Scientist: The target is tRNA-specific adenosine deaminase, with the sequence MATPKDYAFMRRALELAELAAERGEVPVGAVLVREGKIIGEGSNRPIGNCDPSAHAEIVALRRAAEAEQNYRLPNTTLYVTIEPCTMCFGTLMHARISRLVFGAQEPRAGVVESQLKLAEAGFFNHKISVESGVMAEEAGRLVREFFHDRR

The starting minibinder is DFKLAFDILLDYMEIVYEEYEKVKNSKDNSPEKERLLRYYEELFKIFERLFDELDRAYYEEKKAR

Predicted starting complex, target first:
Amino acid sequence: MATPKDYAFMRRALELAELAAERGEVPVGAVLVREGKIIGEGSNRPIGNCDPSAHAEIVALRRAAEAEQNYRLPNTTLYVTIEPCTMCFGTLMHARISRLVFGAQEPRAGVVESQLKLAEAGFFNHKISVESGVMAEEAGRLVREFFHDRR
Amino acid sequence: DFKLAFDILLDYMEIVYEEYEKVKNSKDNSPEKERLLRYYEELFKIFERLFDELDRAYYEEKKAR
Repeated sequence: MATPKDYAFMRRALELAELAAERGEVPVGAVLVREGKIIGEGSNRPIGNCDPSAHAEIVALRRAAEAEQNYRLPNTTLYVTIEPCTMCFGTLMHARISRLVFGAQEPRAGVVESQLKLAEAGFFNHKISVESGVMAEEAGRLVREFFHDRR
Repeated sequence: DFKLAFDILLDYMEIVYEEYEKVKNSKDNSPEKERLLRYYEELFKIFERLFDELDRAYYEEKKAR
């Protein structure tokens, strides 16, 4: 069951997603939290950064890792508005995060509940607990409106 | 206005969550435990929907500016 704090942090991730949309980026936002405090924020920016890996999750993880001077980020929860892809999920595993909370499913590229169930795969040497559906309707709407407006 | 509304709703969600956790972690094995867990789960779902509707209203206010 999602917690009340999960809703507060997902709301912040949605604000970051809105900022990405304002820059012409697909509206995905992410925050990394430890002990009730945000330690890294990210919004989708592959176009602006000319970096195919600059997804919201990756940006948030990089900022937290730089601030802590450590690529491992244990005892953290990542909040992201949209279900992670293969690249992002793999990065979450390398960062050793404890918990993933996401909003809307990504049926085409999502690998947590959609195309694959990588959090349940047995070959990782680390386990991430997953909560989904937190503010999913709003997260999905933001993405759908972004693509509709760009046609 | 919206900040206060979000804060109030989160406070109520916290109360419901805390009561759910107390029941979940109790040593009670009666059918009453299962009924209470279901009650709080459904109540929390109602607050989740209200949170979503409040966020939609906030977004529409920002967009209209």

All structures and binding effects here are predicted by computation, not measured in a laboratory.

What does F44W do in the binder's second helix?

Colleague: The mutant ranks about the same. Neither it nor the starting design has a reliably predicted position on the target, so the larger aromatic ring has no contacts we can interpret.

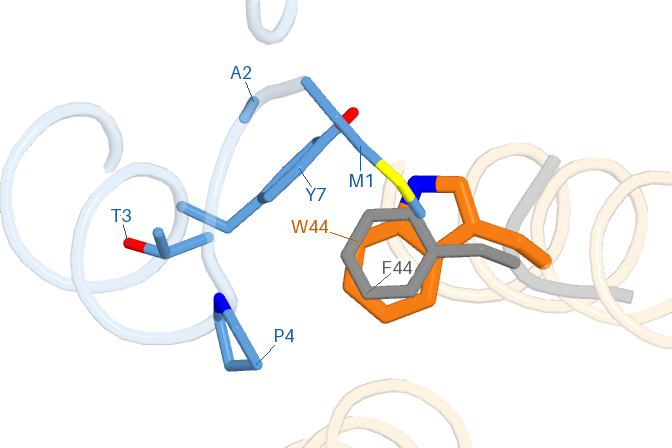
F44W near target M1, A2, T3, P4 and Y7, with the old side chain gray, the new one orange and target residues blue. Only one of the repeated predictions is pictured each time, with dashes for its possible hydrogen bonds; the text follows the consensus of the predictions, so the two can differ.

Scientist: What about E48N, a turn further along?

Colleague: The predicted effect is neutral. An uncharged amide replaces the acid, but the binder's placement remains uncertain.

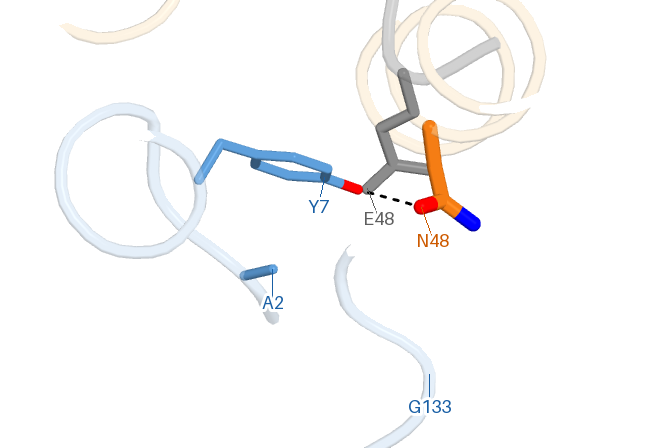
E48N with target A2, Y7 and G133.

Scientist: And E41I+E48I, both in that helix?

Colleague: That ranks worse. Two acids become branched hydrophobic residues, but without a dependable pose, contacts cannot explain the drop, and neither substitution can be singled out.

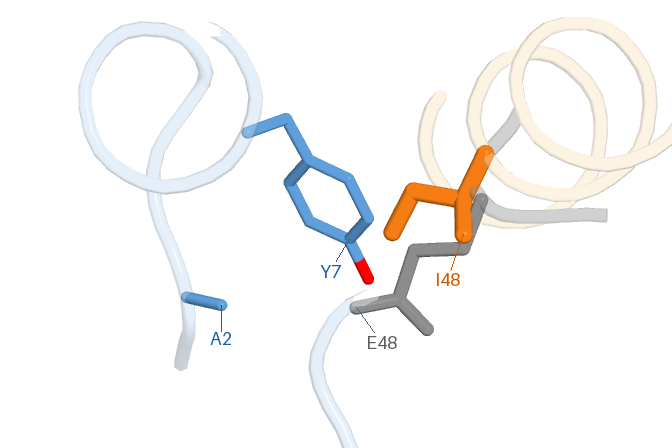
E48I with target A2 and Y7.

Scientist: How does F6Y+Y17F fare in the first helix?

Colleague: It is a poorer predicted binder. One ring gains a hydroxyl and the other loses one. The pose is still unresolved, so the cause is unclear.

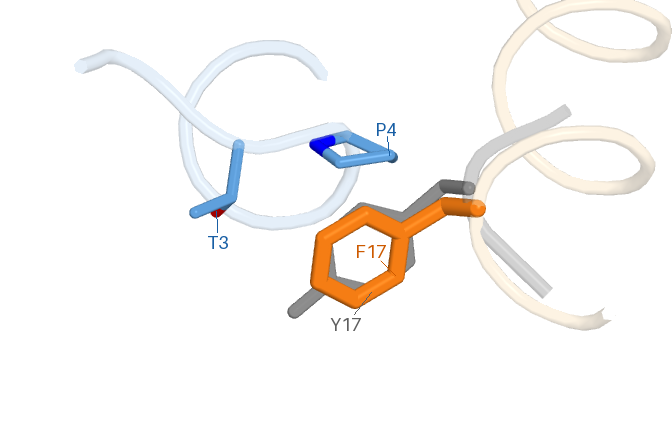
Y17F near target T3 and P4, with the old binder laid onto the new pose.

Scientist: What happens with F6V?

Colleague: The predicted effect is negative. Valine offers less surface than phenylalanine, though there is no trustworthy interface to show whether that is why.

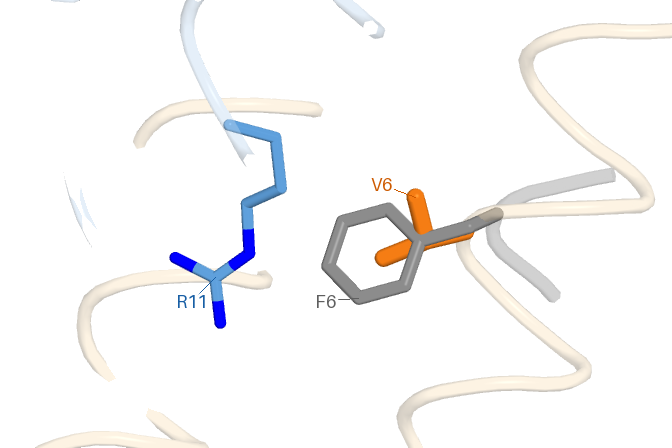
F6V with target R11.

Scientist: And F44Y?

Colleague: This is a far better predicted binder and becomes the best design so far. The binder now has a well-defined pose, in which Y44 rests against target M1 and P4 and hydrogen-bonds to the backbone of target A2. Phenylalanine lacks the hydroxyl, and tryptophan carries its donor elsewhere on a bulkier ring, so tyrosine's geometry probably suits this stretch at the start of the target chain.

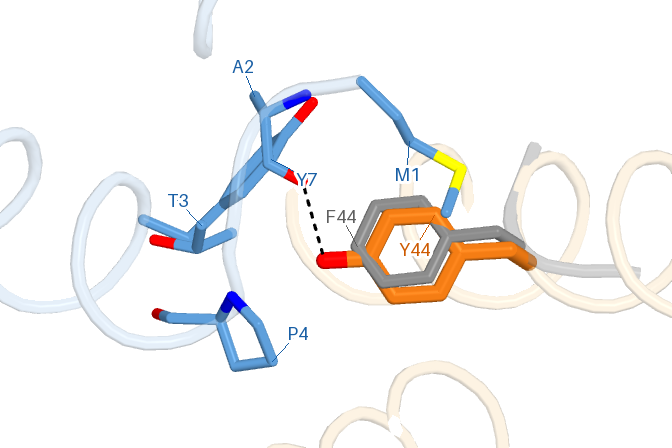
F44Y with target M1, A2, T3, P4 and Y7.

Scientist: With Y44 in place, what does Y17W do in the first helix?

Colleague: We expect a weaker binder. Tryptophan touches target M1, T3 and P4, just as tyrosine does. Elsewhere, binder D55 gains contact with target E138, and binder Y59 loses target E18. The larger ring may shift the binder without finding new partners.

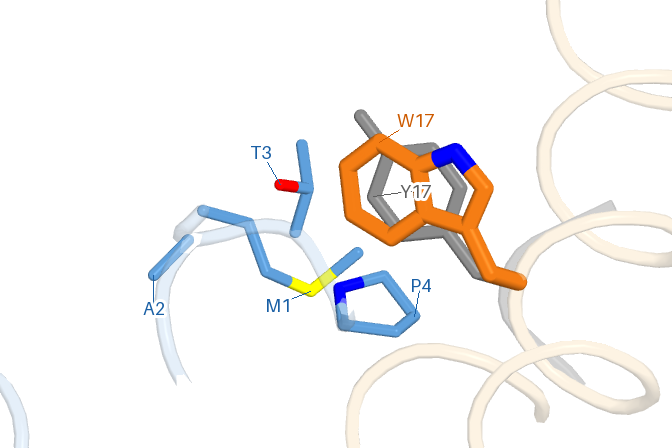
Y17W with target M1, A2, T3 and P4.

Scientist: What about L10W, in the same helix?

Colleague: It ranks far worse. Leucine sits against target P4 and A8, whereas with tryptophan the pose becomes uncertain again. Those small target residues likely bring the helices close together, leaving too little room for a double ring.

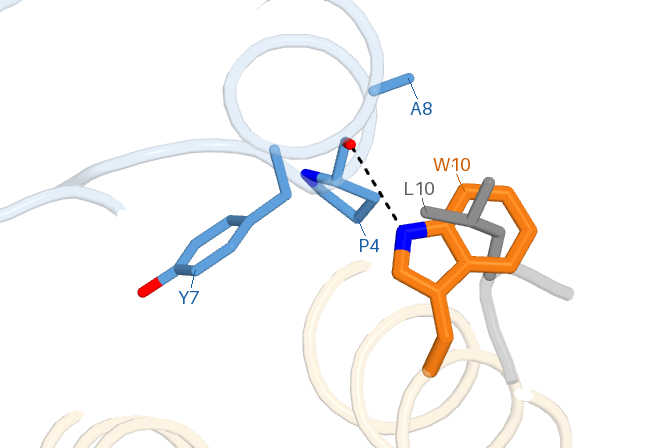
L10W with target P4, Y7 and A8.

Scientist: How about F6Y+E48S, one in each helix?

Colleague: The predicted effect is strongly negative. Binder Y6 keeps phenylalanine's contact with target R11 and adds a hydrogen bond to it. Binder S48 still touches target Y7 but loses glutamate's hydrogen bond there, while binder Y59 picks up target R141. Either substitution could be responsible, and the new hydrogen bond does not rescue the pair.

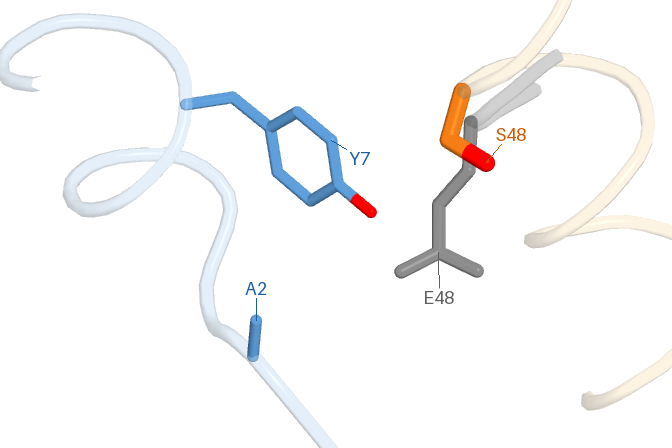
E48S with target A2 and Y7.

Scientist: And E48V?

Colleague: The mutant is expected to be a stronger binder, making it the best design so far. Valine gives up the hydrogen bond to target Y7 but stays against that residue. A compact nonpolar group plausibly suits the aromatic ring better than a charge, which is costly to pull out of water.

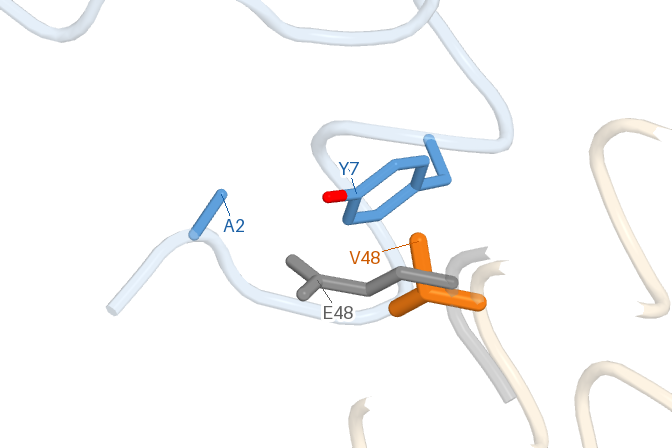
E48V with target A2 and Y7.

Scientist: On the design with Y44 and V48, what does Y17H do?

Colleague: It ranks worse. Histidine retains target T3 and P4 but no longer reaches M1. Its smaller, more polar ring probably covers this patch less well. Since tryptophan also falls short, tyrosine seems a good fit in size and shape.

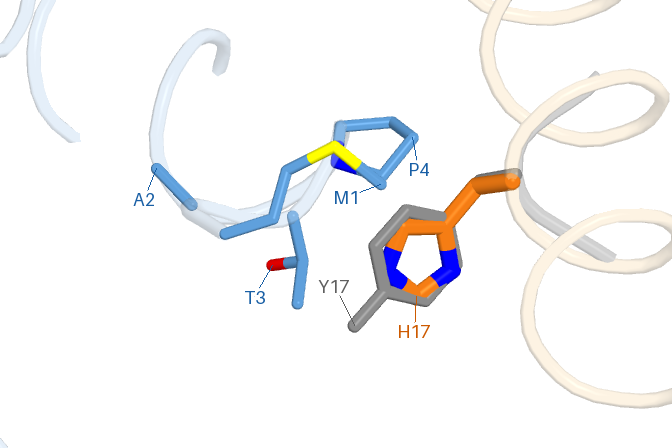
Y17H with target M1, A2, T3 and P4.

Scientist: What about Y20V, a turn further on?

Colleague: The ranking is essentially unchanged, so Y20 stays. Both side chains touch target M1, suggesting that this contact does not need an aromatic ring.

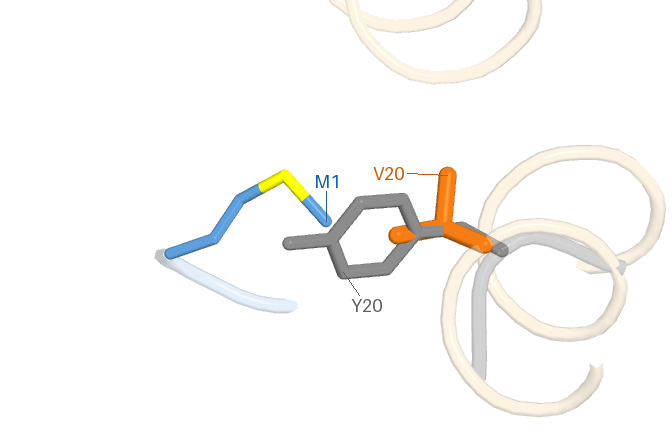
Y20V with target M1.

Scientist: What comes of R56L+Y59F, late in the second helix?

Colleague: It is a much poorer predicted binder. Leucine removes a positive charge near target R141 but loses contact with target E138. Binder F59 cannot make tyrosine's hydrogen bond to target E145, and moves from target E18 and L142 to R141 and E145. Binder D55 gains a salt bridge with target R141, yet distant binder L10 loses target P4. This suggests a broader shift, which cannot be pinned on either substitution.

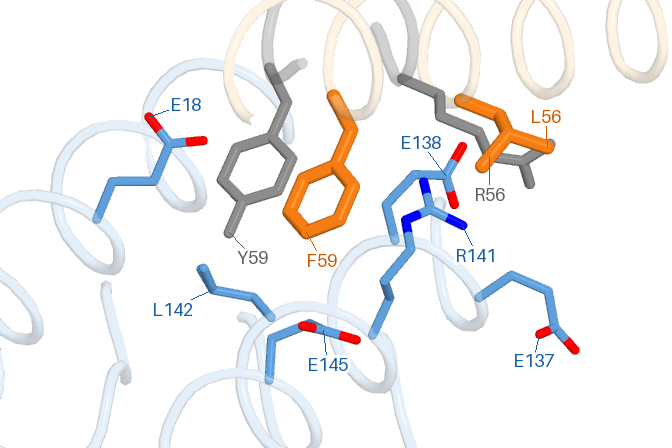
R56L+Y59F with target E18, E137, E138, R141, L142 and E145.

Scientist: And D55N, nearby?

Colleague: The predicted effect is negative. Aspartate touches target R11 and M135 while lying near the like-charged E138. Asparagine removes that repulsion and keeps M135, but loses R11, although binder K62 gains contact with target E18. Attraction to the arginine may outweigh the cost of the neighboring acid.

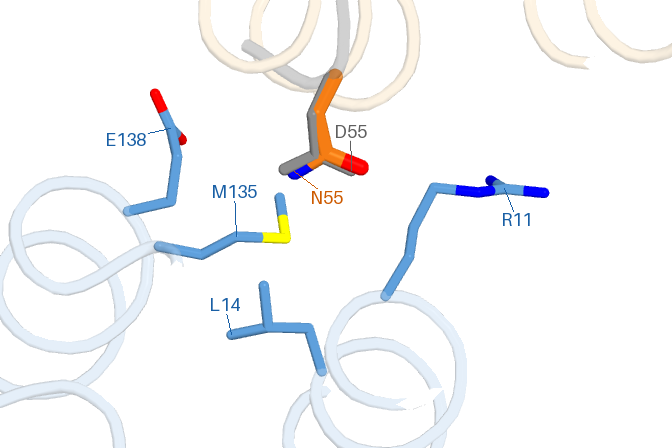
D55N with target R11, L14, M135 and E138.

Scientist: What does F51Q do, midway along that helix?

Colleague: We expect a much weaker binder. Phenylalanine spans target Y7, R11 and M135, while glutamine keeps only Y7. Binder D55 also loses target M135, and binder R56 loses target E138. The broad nonpolar ring likely anchors this region in a way a flexible amide cannot.

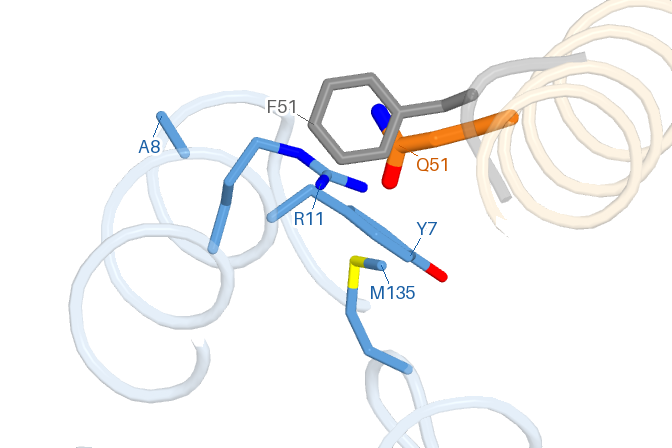
F51Q with target Y7, A8, R11 and M135.

Scientist: How does E41K+D52E fare, both in the second helix?

Colleague: It ranks better and is now the best design so far. Binder position 41 only grazes target M1, whichever charge it carries. Binder D52 just brushes target Y7, M135 and E138, whereas the longer E52 settles against M135. Binder D55 also gains a salt bridge with target R11. These closer contacts may explain the gain, but the substitutions cannot be credited separately.

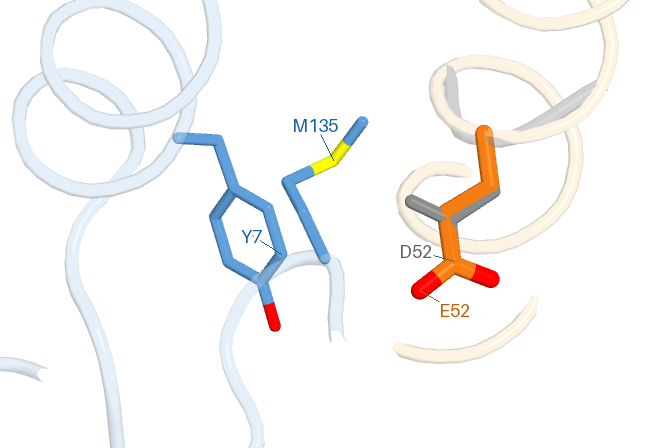
D52E with target Y7 and M135.

Scientist: Keeping K41 and E52 as well, what about V48N?

Colleague: That is a poorer predicted binder. Asparagine touches target Y7 and hydrogen-bonds to it, while binder E52 gains contact with target E138, another acid. Glutamate makes a hydrogen bond to Y7 too, and both rank below valine, so nonpolar contact appears more valuable here.

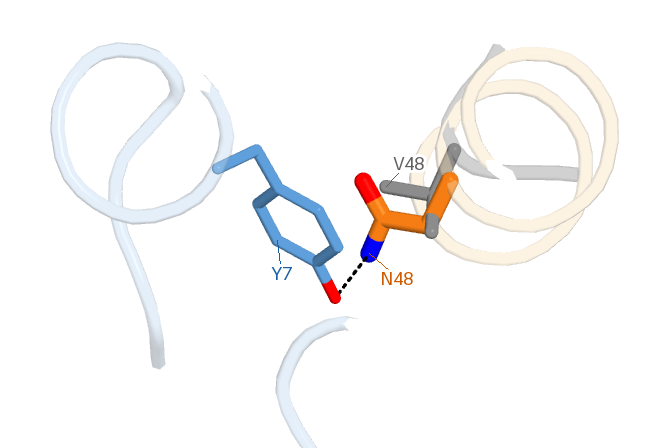
V48N with target Y7.

Scientist: And Y17H+Y59E, one in each helix?

Colleague: The mutant ranks worse. Binder H17 again loses target M1. Binder E59 gives up tyrosine's contacts with target E18 and L142 and its hydrogen bond to E145, and puts a negative charge near E18. That looks unfavorable, but Y17H is already detrimental alone, so the share due to Y59E is unknown.

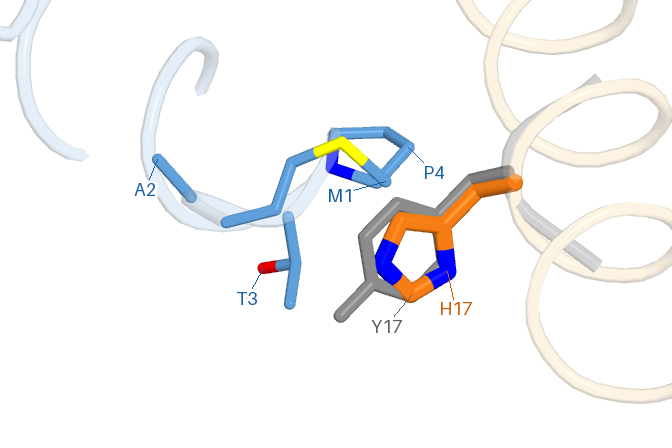
Y17H with target M1, A2, T3 and P4.

Scientist: Which design is best overall?

Colleague: The one carrying E41K+F44Y+E48V+D52E, which ranks far better than the start and has a confidently predicted interface. Its sequence is DFKLAFDILLDYMEIVYEEYEKVKNSKDNSPEKERLLRYYKELYKIFVRLFEELDRAYYEEKKAR

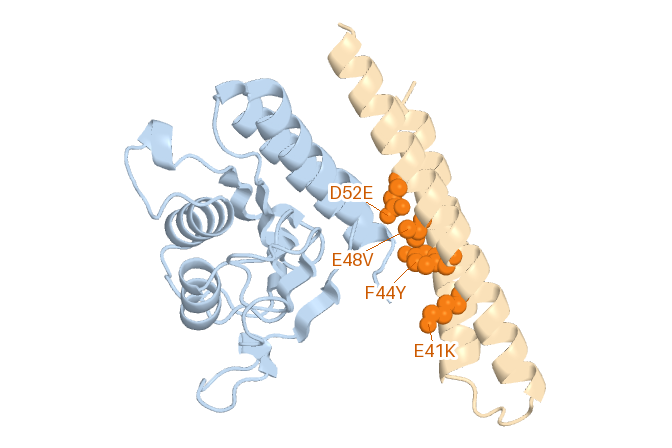
The final complex, with the target pale blue, the binder pale orange and side chains that differ from the start as orange spheres.

Scientist: What does this target want from a binder?

Colleague: The predictions favor close, largely nonpolar contact with the start of the target chain and its first helix. Binder position 44 wants tyrosine, whose hydroxyl can reach the backbone of target A2. Binder Y17 covers target M1, T3 and P4, and a leucine-sized residue at binder position 10 fits against P4 and A8. Binder position 48 prefers compact, hydrophobic valine beside target Y7, and position 51 a broad ring across target Y7, R11 and M135. Binder position 20 is more tolerant.

Further along, they favor an acid at binder position 55, facing target R11. Binder E52 against target M135 and Y59 against E18, L142 and E145 are worth keeping, though their evidence comes from paired substitutions. In the final model, binder K62 and K63 also form salt bridges with target E18 and E145, respectively, but neither is varied.

The predictions argue against tryptophan at binder positions 10 and 17, histidine at 17, and amides at 48, 51 and 55. An added hydrogen bond or a removed repulsion does not ensure better predicted binding, especially when existing contacts are lost in exchange.